Scientist: The target is bis(5'-nucleosyl)-tetraphosphatase [asymmetrical] from a candidate division WOR-3 bacterium.

Target sequence: MKPLKKVKEVSSGFVVYTIDRERILYLLLKHTTHWSFPKGHIEHRDNNDLLATAKREMMEETGIENFEIIDGFHKVLSYTFIKDNAEVTKDVHYFLARCFKKEPIELSKEHTDYGWFPLRVAYIKLKFENARELLLEAHEFIKKIHGI

Starting antibody Fv, with heavy (HC) and light (LC) chains each numbered sequentially: VH: EVKLHQSGAELVNPGASVKISCKAPGYLFTSSKMEWVKQRPGHGLEWIGEIYPGDGDTNYNEKFKDKATFTADTSSNTAYMQLSSLTSDDSAVYYCAKILKGYWGQGTTVTVSS VL: DIELTQSPSSMYASLGERVTITCKASQDISNKLNWFQQKPGKSPKTLIYHADNLYDGVPSRFSGSGSGQDYSLIISSLEFEDMGIYYCLQYKDKPWTFGGGTKLELK

Predicted complex (target, then binder):
Amino acid sequence: MKPLKKVKEVSSGFVVYTIDRERILYLLLKHTTHWSFPKGHIEHRDNNDLLATAKREMMEETGIENFEIIDGFHKVLSYTFIKDNAEVTKDVHYFLARCFKKEPIELSKEHTDYGWFPLRVAYIKLKFENARELLLEAHEFIKKIHGI
Amino acid sequence: EVKLHQSGAELVNPGASVKISCKAPGYLFTSSKMEWVKQRPGHGLEWIGEIYPGDGDTNYNEKFKDKATFTADTSSNTAYMQLSSLTSDDSAVYYCAKILKGYWGQGTTVTVSS
Amino acid sequence: DIELTQSPSSMYASLGERVTITCKASQDISNKLNWFQQKPGKSPKTLIYHADNLYDGVPSRFSGSGSGQDYSLIISSLEFEDMGIYYCLQYKDKPWTFGGGTKLELK
Repeated sequence: MKPLKKVKEVSSGFVVYTIDRERILYLLLKHTTHWSFPKGHIEHRDNNDLLATAKREMMEETGIENFEIIDGFHKVLSYTFIKDNAEVTKDVHYFLARCFKKEPIELSKEHTDYGWFPLRVAYIKLKFENARELLLEAHEFIKKIHGI
Repeated sequence: EVKLHQSGAELVNPGASVKISCKAPGYLFTSSKMEWVKQRPGHGLEWIGEIYPGDGDTNYNEKFKDKATFTADTSSNTAYMQLSSLTSDDSAVYYCAKILKGYWGQGTTVTVSS
Repeated sequence: DIELTQSPSSMYASLGERVTITCKASQDISNKLNWFQQKPGKSPKTLIYHADNLYDGVPSRFSGSGSGQDYSLIISSLEFEDMGIYYCLQYKDKPWTFGGGTKLELK
């Protein structure tokens, strides 16, 4: 069997949270059957700026206009899958964004649901281990910067 | 102040058409869909349908699919709803809205004369 | 189409009274429900989104609750400016549908 062609994809997004009455809530979006954080592919108009990609995808996928980017958090999730006879390696760069409240959400067409979830529920809904690890790392970071 | 501005009241003959405009700020216009809503005097609210101004995609309530046509002009940040073959049942106030964002136009009264 | 049944269709209430308006969906709508207030001659104003989230600038005496098919709008202490008609909207499935409205009048 010949080696598959290797392709690399890069996406960017945010772990999105708010603090509601001293409770940390995470925004998750549902695509078909799985939940994830807001993210999307880099595009030419982003000028190789991963943060610009994350901001654009945040607004496009959730309709949220008011959020603060939290400095000092940047994680990369990498995974590989087969598509069209190619081995695709995808890197998703995650930054951290805070909403000042549970913002009204307008989902993009490809998403079927959303929710603001506390840690335990978010963990259950994120079925992939690397996403769960990201959530836990973000949670510890958020607790540290807010003195919780 | 209202962020969505609709065109003025219309008095029209039965069988004619009318086109209602709805202007939004540019940052708001393409970032979310535009809904259209009908309210007859003394009646509730009816969702007519929606348009995604970014790509022009539309969804119509089946009840209105032969009555209403949506378009959007991104150069002027204006959405339009055309109502065709007007009858007295079409006399109503019509709203544009970005409902999930909480923005509503001021309403456009359409009166179909007998 | 998902049918929303609001109760009551109209009511009188006194200043300071706790008011509850209900909206029952014909099937599960998974908290995809908004509440609106409309005053005579005015466009609707969003009060509550996604069943229980207070919209910006809406007084804290308003709240929403419920899940599945059963939802409520609550005014903890009625004020004079709360007179008007209240509507629920489901956005779970298209076509989106509104409840029939609840007219709230001062006693």

Colleague: All structures and binding outcomes here are computed estimates, and none has been measured.

Scientist: What happens with HC Asp55 to Trp?

Colleague: Predicted affinity falls. In CDR-H2, Asp55 forms a salt bridge with target Lys109. Tryptophan replaces that small acid with a bulky neutral ring, which may fit poorly here, though the variant's placement is too uncertain to tell. The starting design remains the parent sequence.

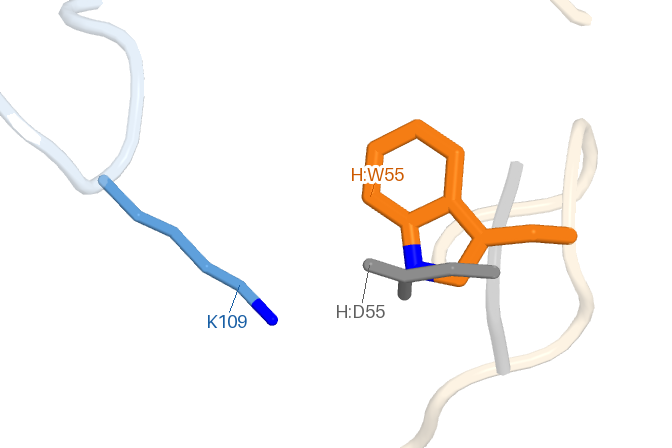
HC Asp55 to Trp near target Lys109, with the old side chain gray, the new one orange and target residues blue. Each close-up shows one of several predicted models, with close polar atoms joined by dashes; only those that persist from model to model count as bonds in the text.

Scientist: How about LC Tyr49 to Arg?

Colleague: That is predicted to be harmful, so it is dropped. This framework tyrosine lies against target Lys102, Glu103 and Pro104 and hydrogen-bonds to the Lys102 backbone. No reliable complex emerges with arginine. A flexible, positive side chain is probably a poor replacement for a flat ring on this lysine-bearing loop.

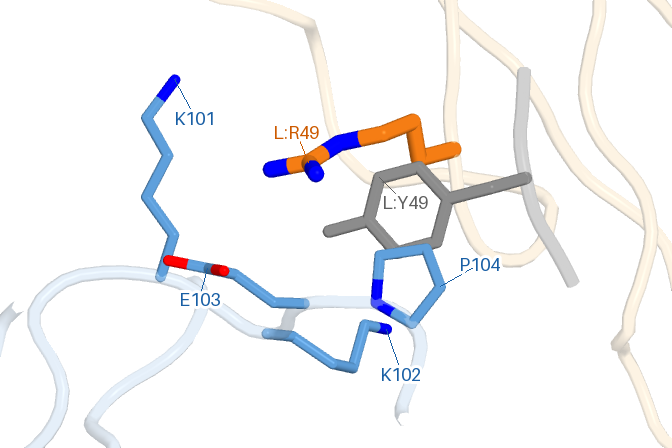
LC Tyr49 to Arg, with target Lys101, Lys102, Glu103 and Pro104.

Scientist: And LC Tyr91 to Arg, in CDR-L3?

Colleague: Predicted affinity falls, and the parent sequence stays. Tyr91 only grazes target Tyr114, and the variant has no dependable binding mode. So faint a contact doesn't explain the loss.

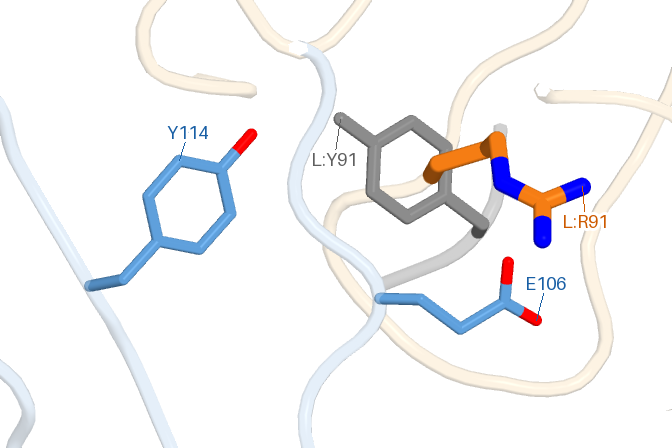
LC Tyr91 to Arg, with target Glu106 and Tyr114.

Scientist: What does HC Thr30 to Arg do?

Colleague: It is predicted to be helpful and enters the parent sequence. Thr30, in CDR-H1, has no lasting contact with the target, while Arg30 comes near target Arg45, a like charge that would hardly favor binding. Nearby, HC Ser32 gains a hydrogen bond to target Glu106 as the HC Lys33 backbone loses one. The benefit may come from the loop settling differently, but the contacts give no clear reason.

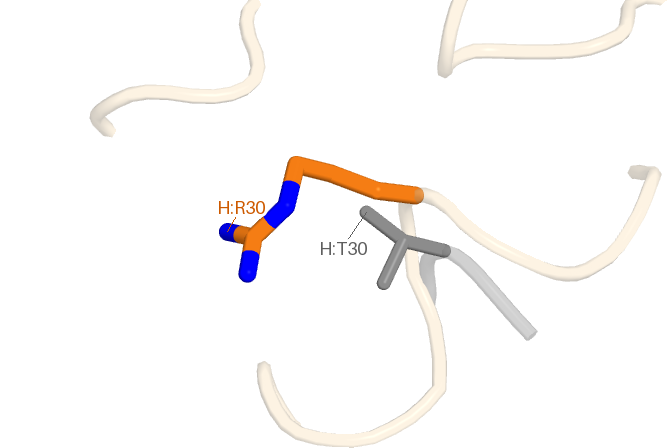
HC Thr30 to Arg, with the old binder laid onto the new pose and no target residue close enough to draw.

Scientist: Suppose HC Asp57 to Val comes together with LC Tyr49 to Leu.

Colleague: Predicted affinity falls steeply, and neither is kept. Valine cannot make the salt bridge that Asp57, in CDR-H2, forms with target Lys109. Leucine lacks the ring that rests on target Glu103 and Pro104 and the hydroxyl for hydrogen bonding. The complex becomes uncertain, and either substitution could be responsible.

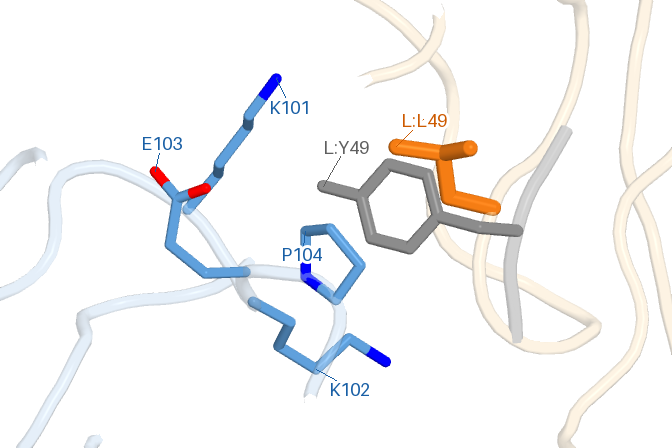
LC Tyr49 to Leu, with the target loop from Lys101 to Pro104.

Scientist: What about LC Tyr55 to Leu with LC Asp93 to Glu?

Colleague: The pair is predicted to be very harmful and is discarded. Neither Tyr55 in CDR-L2 nor Asp93 in CDR-L3 touches the target consistently, yet the variant finds no convincing placement. Direct contacts don't account for this.

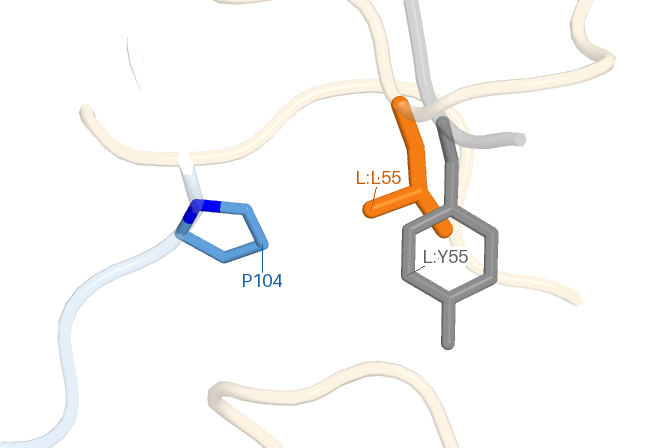
LC Tyr55 to Leu, with target Pro104.

Scientist: The next round combines HC Leu100 to Pro and LC Asp52 to His.

Colleague: Predicted affinity drops sharply, leaving the parent sequence unchanged. Leu100, in CDR-H3, rests against target Glu106, while Asp52, in CDR-L2, just brushes target Lys102. Proline restricts the backbone and might distort CDR-H3, but with paired substitutions and no trustworthy complex, that is only an inference.

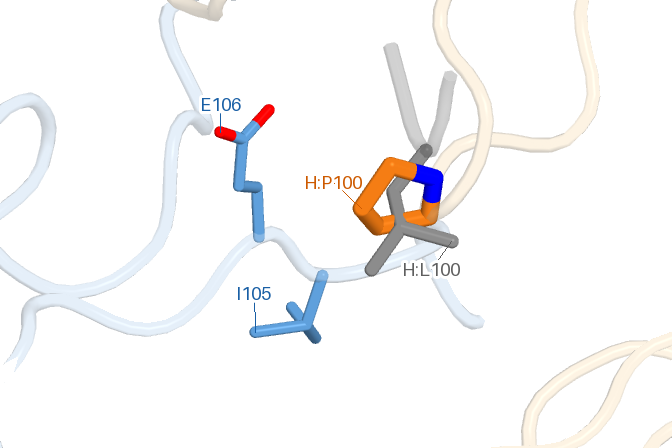
HC Leu100 to Pro, with target Ile105 and Glu106.

Scientist: How do HC Lys101 to Asp and LC His50 to Tyr fare?

Colleague: They are predicted to do considerable harm, and both are dropped. HC Lys101, in CDR-H3, forms a salt bridge with target Glu65, hydrogen-bonds to the Gly63 backbone and leans on Glu106. Aspartate would put a negative charge among those acids, so repulsion is plausible. His50, in CDR-L2, lies against target Tyr114, and changing it may also contribute. The variant's own contacts can't be established.

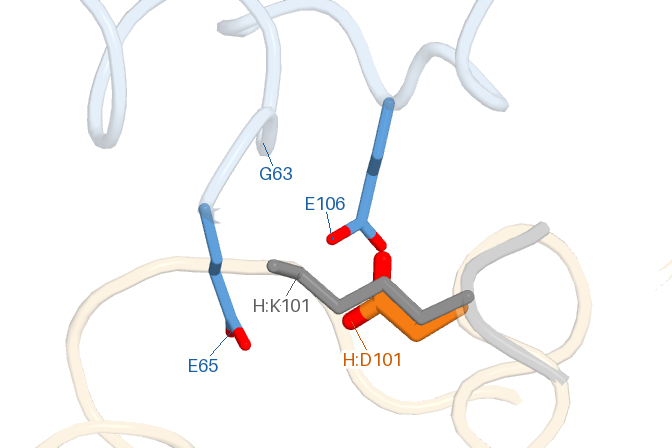
HC Lys101 to Asp, with the variant laid onto the earlier design's pose beside target Gly63, Glu65 and Glu106.

Scientist: Now take HC Ser31 to Asp, HC Asp55 to Glu and HC Leu100 to Phe.

Colleague: Together they are predicted to be harmless but no improvement, so none is carried forward. Ser31, in CDR-H1, skims target Glu60, whereas Asp31 presses against it despite their like charges. Glu55 loses the salt bridge to target Lys109, and Phe100 rests on Glu106 as leucine does. Meanwhile, HC Tyr52 gains packing on target Ser108, HC Asp57 does so on Lys109, and LC His50 hydrogen-bonds to Tyr114. These gains may offset the losses. The Asp55 bridge seems dispensable here, so tryptophan's problem may be its bulk.

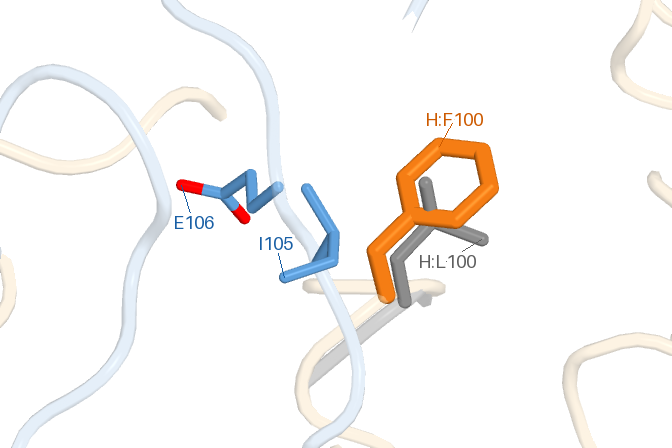
HC Leu100 to Phe, with target Ile105 and Glu106.

Scientist: What comes of HC Tyr103 to Ile plus LC Tyr49 to Val?

Colleague: There is a large fall in predicted affinity, and the parent sequence stands. Tyr103, in CDR-H3, only just reaches target Glu65, while Tyr49 covers target Glu103 and Pro104. Smaller branched side chains may not fill the space these rings occupy, but the complex is poorly defined and the two effects can't be separated.

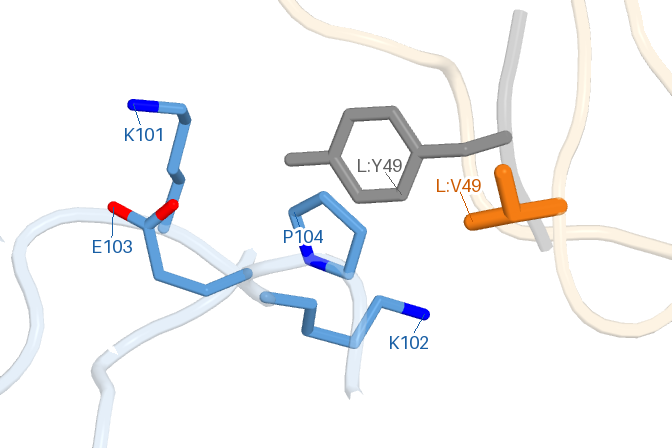
LC Tyr49 to Val, with target Lys101, Lys102, Glu103 and Pro104.

Scientist: And HC Ser31 to Lys, HC Lys101 to Tyr and LC Asp56 to Tyr?

Colleague: Predicted affinity holds about level, and they are not adopted. Lys31 turns a faint contact with target Glu60 into a salt bridge. Tyr101 packs against target Gly63 and Glu106 but gives up lysine's hydrogen bond and its bridge to Glu65. In CDR-L2, Tyr56 trades a salt bridge with target Lys101 for packing on that lysine and Pro104, plus hydrogen bonds to Asn66 and Glu103. The LC Leu54 backbone gains a hydrogen bond to target Lys101, while HC Ser32 loses its bond to Glu106. In this combination, packing and hydrogen bonds appear able to replace charge pairs.

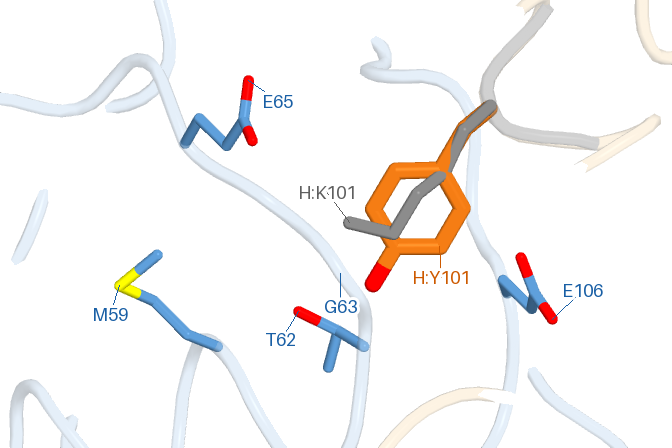
HC Lys101 to Tyr, with target residues including Gly63, Glu65 and Glu106.

Scientist: What about LC Ser30 to Asp with LC Tyr49 to Phe?

Colleague: Predicted affinity rises markedly, and both join the parent sequence. Phe49 loses the hydrogen bond to the target Lys102 backbone but packs along Lys102, Glu103 and Pro104. Since the variants with Arg, Leu or Val here all do worse, the ring seems to matter more than the hydroxyl. In CDR-L1, Ser30 has no stable contact, and Asp30 sits near the like-charged target Asp113, which is no obvious advantage. HC Tyr103 now also packs against target Glu65, and LC Tyr55 against Pro104. The gain can't be assigned to either substitution alone.

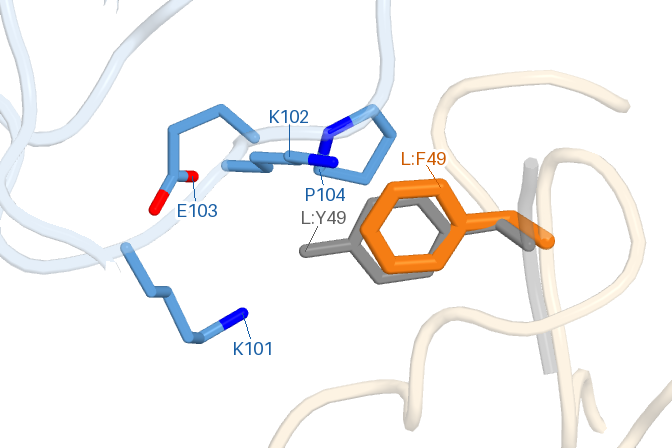
LC Tyr49 to Phe, with the target loop from Lys101 to Pro104.

Scientist: How does a round of HC Ser31 to Gln, HC Tyr103 to Lys and LC Asp30 back to Ser go?

Colleague: It is predicted to be strongly harmful, so none is retained. Tyr103 lies against target Glu65 and hydrogen-bonds to it, whereas Lys103 makes no lasting contact despite its complementary charge. Ser31 grazes target Met59 and Glu60, Gln31 only Met59, and LC Ser30 no longer approaches target Asp113. LC His50 gains packing on target Tyr114, but HC Ser32 and HC Lys101 lose their contacts with Glu106. A looser hold on Glu65 and Glu106 is a plausible cause, though the reversion may contribute.

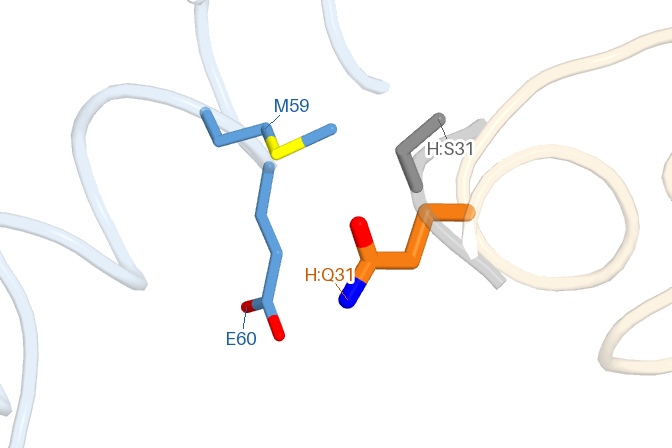
HC Ser31 to Gln, with target Met59 and Glu60.

Scientist: What follows from HC Pro53 to Thr, LC Leu33 to Val and LC Tyr55 to Met?

Colleague: Predicted affinity rises, and all three are kept. HC position 53, in CDR-H2, and LC position 33, in CDR-L1, make no consistent target contact before or after. Met55 rests on target Pro104 as tyrosine does. The new hydrogen bonds are in CDR-H1: Tyr27 to target Glu65, Ser31 to the Met59 backbone, and Ser32 to the Leu107 backbone in place of Glu106. That suggests an indirect adjustment of the fit, with no single substitution isolated.

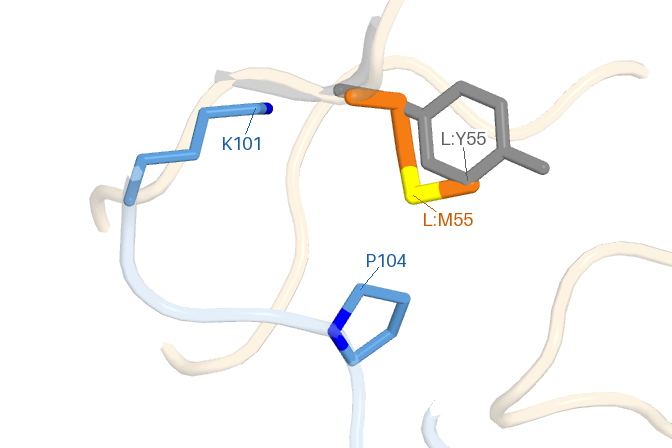
LC Tyr55 to Met, with target Lys101 and Pro104.

Scientist: Which design is best overall?

Colleague: This one, with predicted affinity far above the start and a confidently modelled interface. It carries HC Arg30 and Thr53, and LC Asp30, Val33, Phe49 and Met55.

Final sequence: VH: EVKLHQSGAELVNPGASVKISCKAPGYLFRSSKMEWVKQRPGHGLEWIGEIYTGDGDTNYNEKFKDKATFTADTSSNTAYMQLSSLTSDDSAVYYCAKILKGYWGQGTTVTVSS VL: DIELTQSPSSMYASLGERVTITCKASQDIDNKVNWFQQKPGKSPKTLIFHADNLMDGVPSRFSGSGSGQDYSLIISSLEFEDMGIYYCLQYKDKPWTFGGGTKLELK

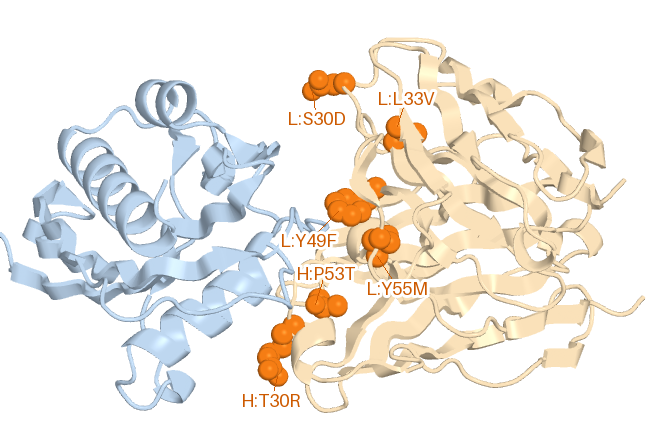
The whole final complex, with the target pale blue, the binder pale orange and side chains that differ from the start as orange spheres.

Scientist: So what does this target want from a binder?

Colleague: The predictions favor an aromatic ring at LC 49 over target Glu103 and Pro104, with Met at LC 55 alongside. Target Glu65 and Glu106 suit lysines at HC 101 and 98 respectively, with HC Tyr27 and Tyr103 hydrogen-bonding to Glu65. Serines at HC 31 and 32 supply hydrogen bonds to the target backbone. Opposite charges complete the interface: HC Asp55 and Asp57 meet target Lys109, LC Asp56 meets target Lys101, and LC Lys32 meets target Asp113. Some of these charge pairs appear replaceable when other contacts compensate.

The predictions argue against Trp at HC 55 and Arg at LC 49 or 91. With less certainty, because they come in combinations, they also disfavor Leu or Val at LC 49, Val at HC 57, Pro at HC 100, Asp at HC 101 and losing the ring at HC 103.